Client: The target is the ATP-dependent Clp protease adapter ClpS, from the Rhizobium/Agrobacterium group, and the binder is a nanobody.
Target sequence: MANQVGLKQQTATKPKVERPKLYKVLLHNDDYTPREFVVLVLKVVFRMGEEASQKVMITAHRMGSCVVVVCPKDVAETKVTEAMDLAKDAEFPLMFTAEPEE
Starting nanobody: QVQLVESGGGSVQAGGSLRLSCAASGSILELLFQGWYRQAPGKQRELVAAITIGIPNQYADFVKGRFTISRDNAKNTVYLQMNSLKPEDTAVYYCKALVLIDESGNRAYRYWGQGTQVTVSS

Co-folded model of the target and the binder:
Amino acid sequence: MANQVGLKQQTATKPKVERPKLYKVLLHNDDYTPREFVVLVLKVVFRMGEEASQKVMITAHRMGSCVVVVCPKDVAETKVTEAMDLAKDAEFPLMFTAEPEE
Amino acid sequence: QVQLVESGGGSVQAGGSLRLSCAASGSILELLFQGWYRQAPGKQRELVAAITIGIPNQYADFVKGRFTISRDNAKNTVYLQMNSLKPEDTAVYYCKALVLIDESGNRAYRYWGQGTQVTVSS
């Protein structure tokens, strides 16, 4: 409701200058985290489907890392924190980072 | 919210057995992880055994086949069967759970039980 009401103030005199700066969330490969757990984290924290999660996990395994999502900084940092906390709590060394897309 | 209720602790002689239980209750969409940790005086809390959805159970090296973790999915209860107990196993044992409660948040929540004392005498 609030954002739809806010859309009512959009005018031609307020130029849409730039999109927010975006960040890549990267999954990094390691030799200790089971692949099934990697898929679980992608599904739970990033809302990815099974097929997409498997592809990201395989890519990280083969290439050393894989982009999971591109989003605004605050969201990216929150998702990295949530993913790494889940891994730490399950006793795995799984690593995610957030980097500017620039 | 979620509560973890531990039971089954107590005192036994070396070589004896105990069975710990940890029942999880409350608003639970899915239990991602249930595990047992222990903490002896002056030591850091350490993993003993855990069940994580979709992967084989984890056991600490010091368990060496003496302990078995199992779960009754209908009751959201994890058990730790502890056989061939040694004085070194003396510690407070804690249950931990990682629980998915709220689909909109896509966030797992961590809960700890209050701990149950296990004492193994020579």
Every structure and every binding outcome discussed here is a computer prediction, not a measurement. The first design carries the mutation Q58->K, in CDR2, counting residues sequentially along the chain. How does it compare with the starting nanobody as the reference?

Consultant: It is predicted to bind more weakly, so the reference stays as it is. In the reference, the binder's Q58 side chain hydrogen-bonds to the backbone of the target's A90 and lies against the target's F92. K58 hydrogen-bonds to the backbone of E91 instead, and the F92 contact is gone. One hydrogen bond replaces another, so the lost contact with the aromatic ring probably matters.

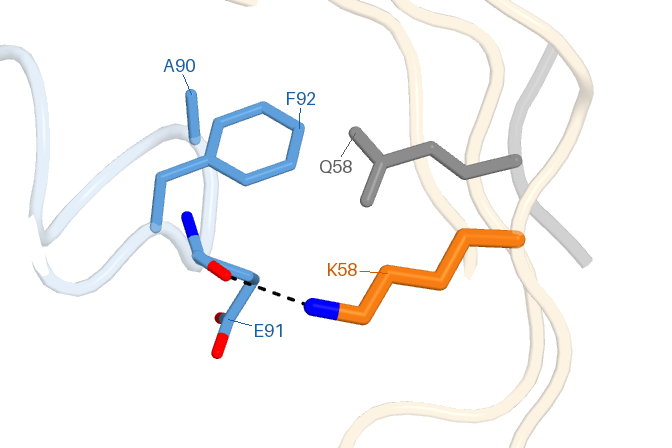
Close-up of Q58->K, with the old side chain in gray, the new one in orange, and the target's A90, E91 and F92 in blue. The close-ups each come from a single predicted structure, whose polar contacts are dashed; the text goes by what most predictions agree on, which may be fewer bonds.

Client: Next is K96->Y, in CDR3, on the same reference. What happens?

Consultant: Computed binding goes down by a large margin, and the mutation is dropped. The binder's K96 forms a salt bridge with the target's D89 and also hydrogen-bonds to that residue's backbone. With Y96, the model no longer settles on a reliable placement. Tyrosine has no positive charge to offer D89, which is a likely reason.

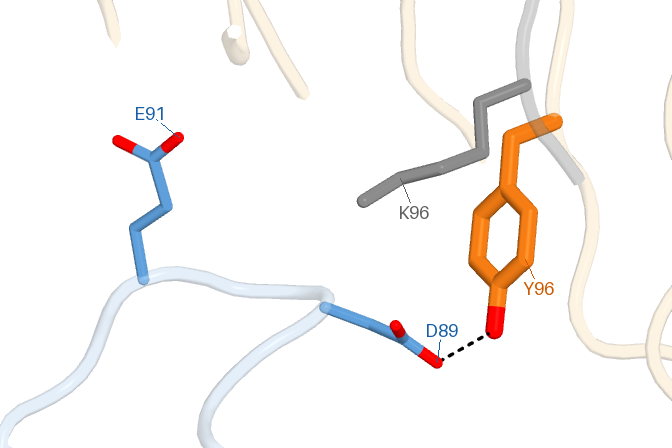
Close-up of K96->Y beside the target's D89 and E91.

Client: And I53->L, in CDR2?

Consultant: This one is predicted to be advantageous, by a clear margin, so the reference now carries L53. The local contact doesn't explain it: I53 sits against the target's L40, while L53 only grazes it. Elsewhere, the binder's K96 adds a salt bridge with the target's E91, and the binder's R107 comes to rest on the target's E82. The extra pairing of opposite charges may contribute.

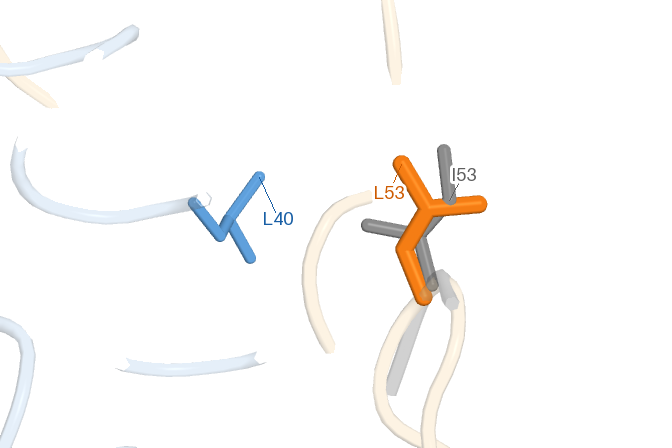
Close-up of I53->L near the target's L40.

Client: With L53 in place, what does F33->I in CDR1 do?

Consultant: It comes out behind in the prediction, and F33 stays. F33 lies on the target's A90. I33 still reaches A90 and touches D89 as well, but other contacts rearrange. The binder's K96 loses its salt bridge with E91, N106 leaves R47, and L98 trades A90 for L86. Isoleucine is smaller than phenylalanine and lacks its ring, so it may hold this arrangement less well.

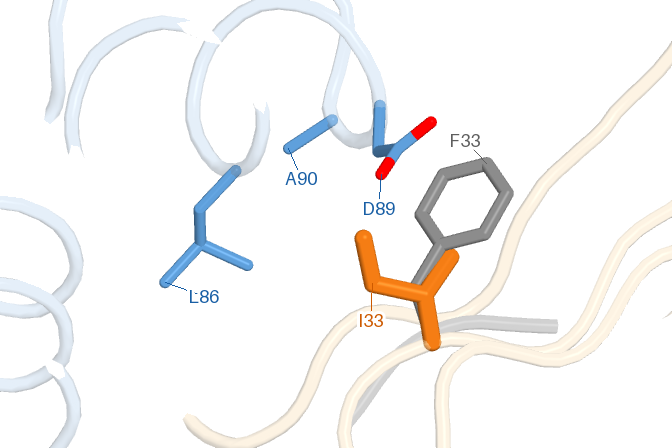
Close-up of F33->I with the target's L86, D89 and A90.

Client: The next design has L98->S, in CDR3. Is that tolerated?

Consultant: No, it is predicted to be damaging, and severely so; the reference is unchanged. The binder's L98 nestles against the target's D89 and A90. S98 keeps D89, even hydrogen-bonding to it, but loses A90. The whole binder shifts in the model, and K96 gives up its salt bridge with D89. A small polar side chain probably can't replace leucine's greasy bulk here.

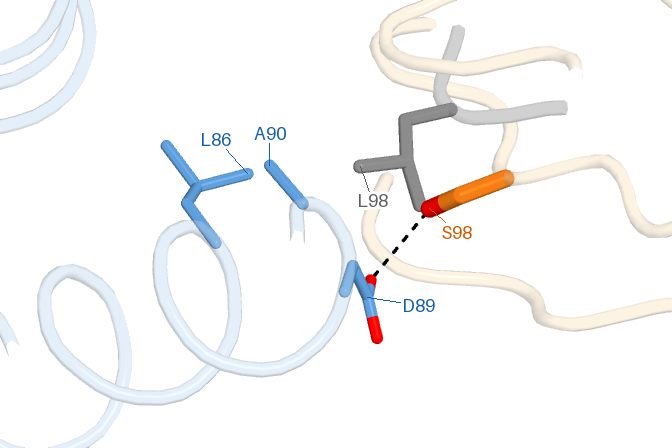
Close-up of L98->S with the target's L86, D89 and A90.

Client: What about R110->T, also in CDR3?

Consultant: It is predicted to bind much more weakly than the reference, which keeps R110. That arginine forms a salt bridge with the target's D89. T110 still manages a hydrogen bond to D89, but it is uncharged, and losing the charge pairing is the likeliest cost. The binder's L98 also comes away from A90.

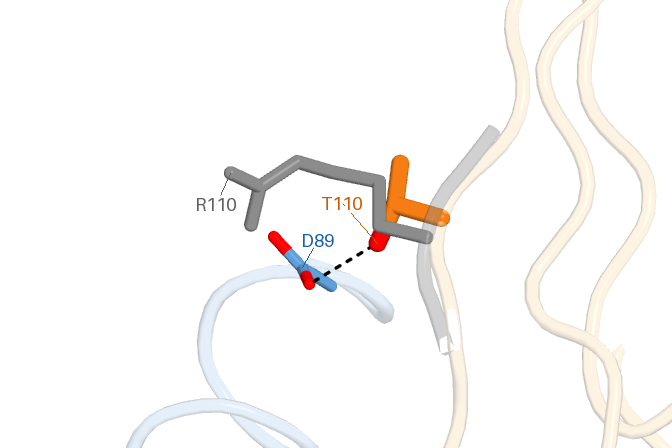
Close-up of R110->T beside the target's D89.

Client: Q58->K returns, this time on the reference with L53. Does the new background change the answer?

Consultant: The mutation is again predicted to be harmful, to a plain degree, and Q58 is kept. The swap looks the same as before: the hydrogen bond to the backbone of A90 and the contact with F92 give way to a hydrogen bond to the backbone of E91. The binder's R107 also leaves E82. The added positive charge apparently doesn't make up for what glutamine provides.

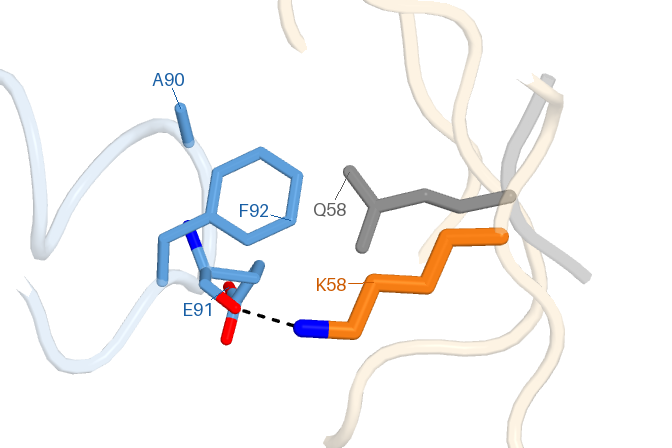
Close-up of Q58->K on the L53 background, with the target's A90, E91 and F92.

Client: Then E103->P, in CDR3?

Consultant: It is predicted to be harmless, about level with the reference, and isn't carried forward. In the current reference E103 only skirts the target's R47, and P103 has no lasting contact with the target at all. There was little to lose at this spot, which fits the result. Two contacts elsewhere also vanish, L32 with V44 and R107 with E82, without a visible penalty.

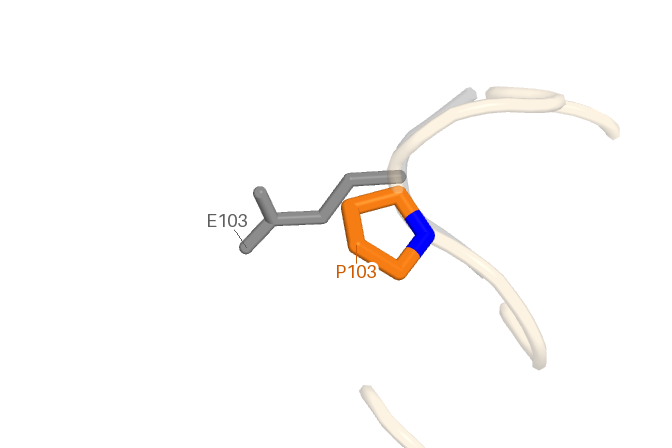
Close-up of E103->P, where no target residue is close enough to be drawn.

Client: Back at position 98, the next mutation is L98->I. How does it fare?

Consultant: Computed binding goes down sharply, and L98 stays. The model finds no dependable placement for I98, so the leucine's contacts with the target's D89 and A90 can't be counted on. Both residues are hydrophobic and equal in size, differing only in where the side chain branches. Greasiness alone is evidently not enough here; shape seems to count too.

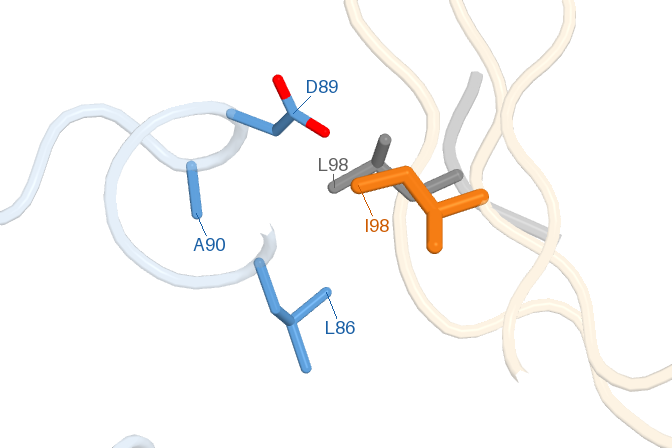
Close-up of L98->I with the target's L86, D89 and A90.

Client: And R110->Y?

Consultant: It lands far behind the reference in the prediction, so R110 remains. The salt bridge with the target's D89 goes, and the model can't place Y110 with any certainty. Tyrosine is large and can hydrogen-bond, but it is neutral. As with threonine at this position, the missing positive charge is the probable reason.

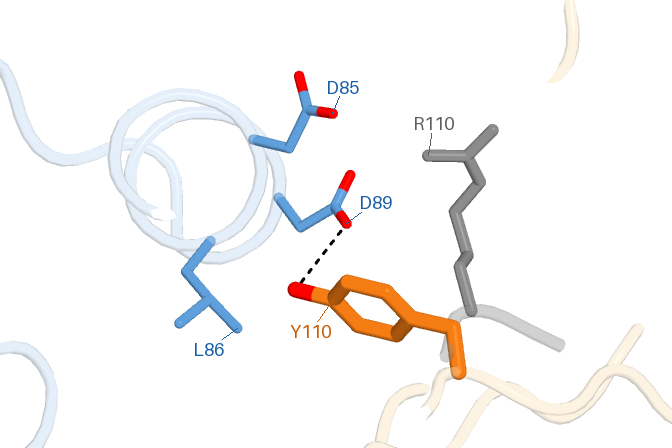
Close-up of R110->Y with the target's D85, L86 and D89.

Client: N106->F is next, in CDR3. Better or worse?

Consultant: Worse: it is predicted to bind more weakly, though not drastically, and the reference keeps N106. That asparagine touches the target's V45 and R47. F106 stays on R47 but loses V45. The larger aromatic ring therefore brings no additional contact, and it may simply fit less well than the compact asparagine.

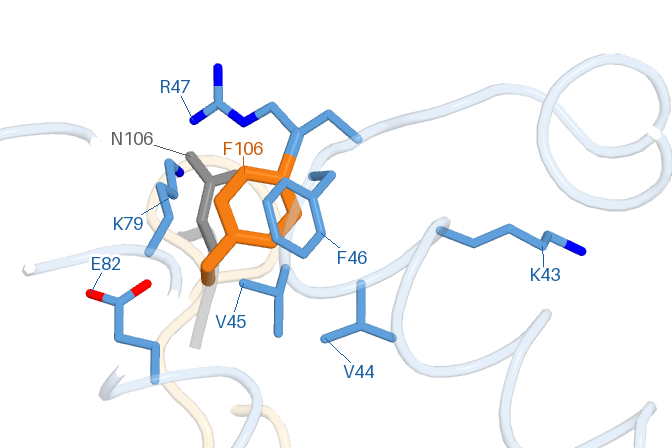
Close-up of N106->F among the target's K43, V44, V45, F46, R47, K79 and E82.

Client: Position 58 comes up once more, with Q58->S. What is the effect?

Consultant: This is predicted to be very damaging, so glutamine stays. S58 makes no steady contact with the target, losing both the hydrogen bond to the backbone of A90 and the contact with F92. Serine is probably too short to reach. Nearby, the binder's I55 loses P34 and N106 loses R47, while L53 gains L40.

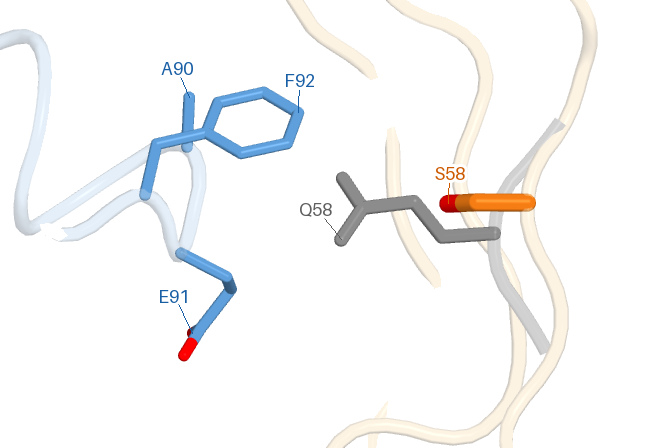
Close-up of Q58->S with the target's A90, E91 and F92.

Client: What does F33->N do in CDR1?

Consultant: It is predicted to weaken binding greatly, and F33 is retained. The phenylalanine's contact with the target's A90 is replaced by a side chain the model can't position reliably. Asparagine is polar and smaller, a poor substitute for a hydrophobic ring against an alanine.

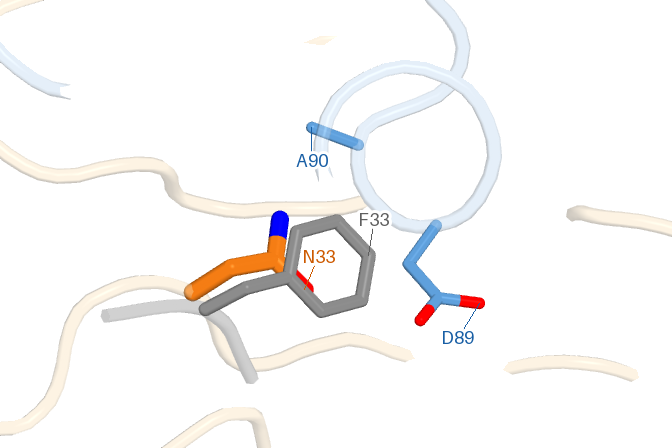
Close-up of F33->N with the target's D89 and A90.

Client: Now L32->G, the neighbouring CDR1 position?

Consultant: Predicted binding falls a long way, and the mutation is rejected. In the reference, the binder's L32 rests on the target's V44. Glycine has no side chain to fill that space, which probably accounts for much of the loss, and the model gives no trustworthy placement.

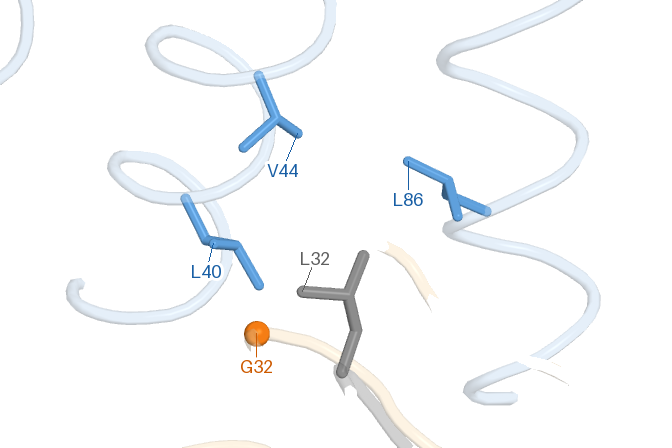
Close-up of L32->G with the target's L40, V44 and L86.

Client: I55->Y, in CDR2?

Consultant: It is predicted to be strongly harmful, and I55 stays. The isoleucine touches four target residues: P34, E36, F37 and F92. Y55 keeps only P34 and F92. Its surroundings change too: L32 moves from V44 to L40, Q58 leaves F92, and K96 loses its salt bridge with E91. The bulkier, more polar tyrosine probably doesn't suit this space.

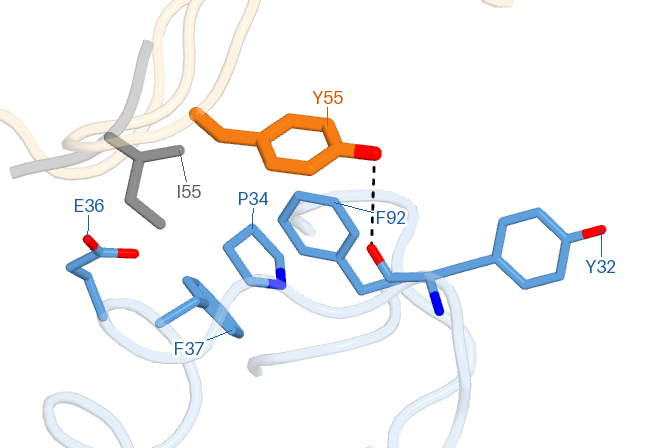
Close-up of I55->Y with the target's Y32, P34, E36, F37 and F92.

Client: How about L100->D, in CDR3?

Consultant: Another large predicted loss, so L100 is kept. The leucine sits against the target's V44. Aspartate would put a negative charge beside that hydrophobic valine, a likely mismatch, and the model can't place it with confidence.

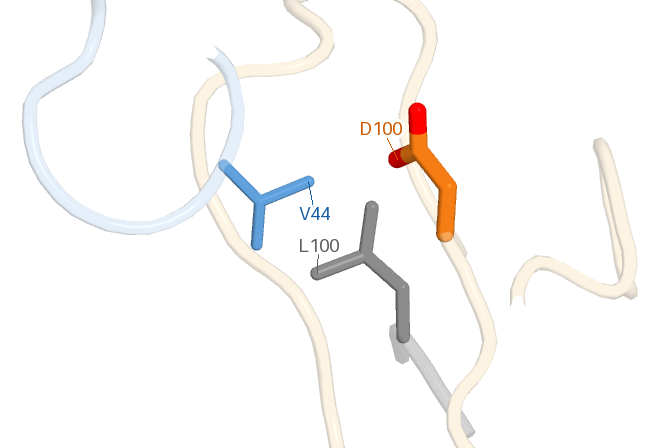
Close-up of L100->D beside the target's V44.

Client: And S104->Y, also in CDR3?

Consultant: It is predicted to be tolerated, with binding about equal to the reference, which stays unchanged. S104 only brushes the target's R47. At Y104 the backbone hydrogen-bonds to R47, but that bond doesn't come from the new side chain. The binder's R107 loses E82. With no clear role for the tyrosine ring itself, a neutral result is unsurprising.

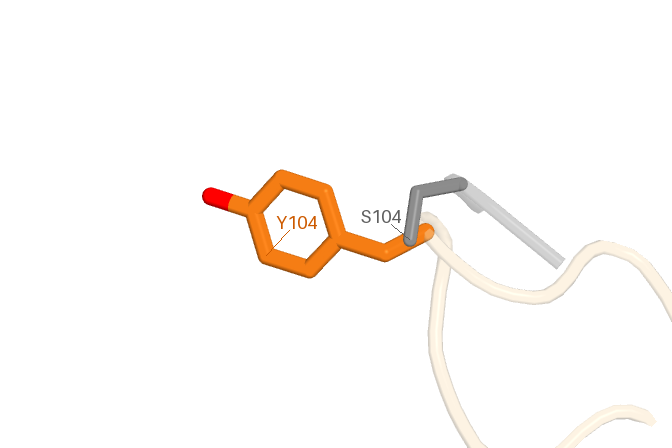
Close-up of S104->Y, where no target residue is close enough to be drawn.

Client: L32->V, then. Does valine work at position 32?

Consultant: It doesn't: computed binding drops heavily, and L32 remains. The leucine's contact with the target's V44 disappears, and V32 just grazes L40. Valine is hydrophobic but shorter, so it probably can't fill the same space.

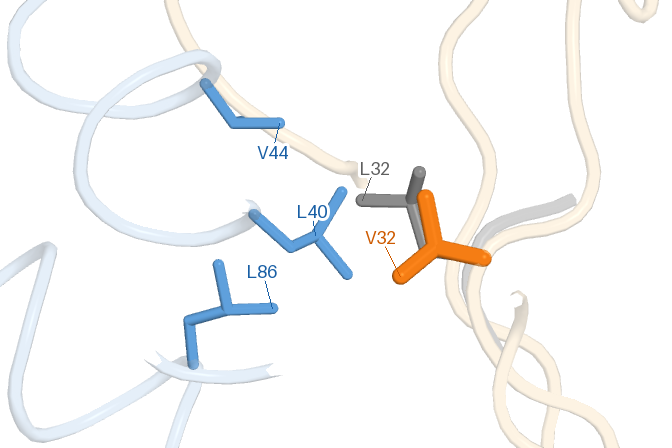
Close-up of L32->V with the target's L40, V44 and L86.

Client: The next design has I55->V, in CDR2. How does it rank?

Consultant: It comes out ahead in the prediction, by a clear margin, and V55 joins L53 in the reference. V55 touches the same four target residues as I55 did: P34, E36, F37 and F92. The contact list therefore doesn't explain the gain. Valine is slightly smaller, so an easier fit is possible, but that is only a guess.

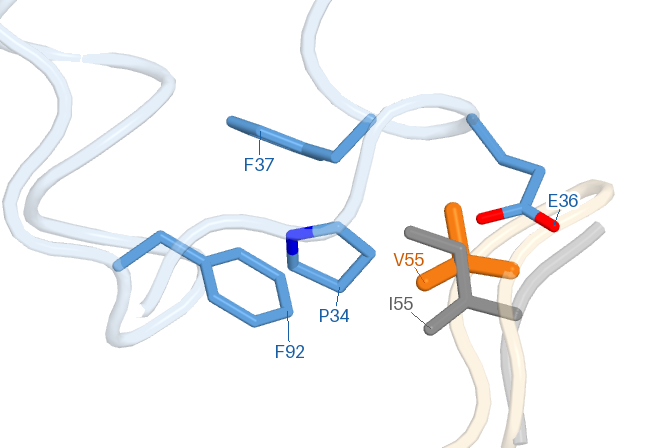
Close-up of I55->V with the target's P34, E36, F37 and F92.

Client: Which design is the best overall?

Consultant: The one carrying both I53->L and I55->V. It is predicted to bind far more tightly than the starting nanobody, and its modelled interface is confident.
Best design: QVQLVESGGGSVQAGGSLRLSCAASGSILELLFQGWYRQAPGKQRELVAAITLGVPNQYADFVKGRFTISRDNAKNTVYLQMNSLKPEDTAVYYCKALVLIDESGNRAYRYWGQGTQVTVSS

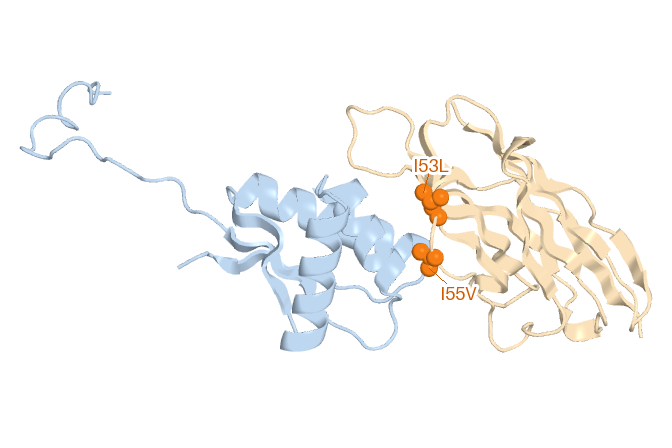
The whole complex, with the target in pale blue, the nanobody in pale orange, and the side chains that differ from the start shown as orange spheres.

Client: So what does this target want from a binder?

Consultant: The predictions favor hydrophobic side chains of the right size on the target's helices. Leucine is preferred at 32 and 100, both against V44, and at 98, against D89 and A90. Glycine and valine fail at 32, serine and isoleucine at 98, and aspartate at 100. Position 33 favors phenylalanine on A90; isoleucine costs less than asparagine.

Positive charge belongs near the target's acidic D89 and E91. K96 pairs with both in the best design, and R110 pairs with D89. Every replacement tried at these two positions is neutral, and each is predicted to be very costly.

Position 58 favors glutamine, long enough to reach the backbone of A90 while touching F92; lysine is worse and serine much worse. Position 55 wants a compact hydrophobic residue among P34, E36, F37 and F92, with valine ahead of isoleucine and tyrosine far behind. Leucine is favored over isoleucine at 53, for reasons the contacts leave unclear. Asparagine beats phenylalanine at 106, near V45 and R47.

Positions 103 and 104 look more forgiving, at least to the single mutation tried at each. What to avoid is trimming or reshaping the key leucines, removing positive charge near D89, and crowding position 55.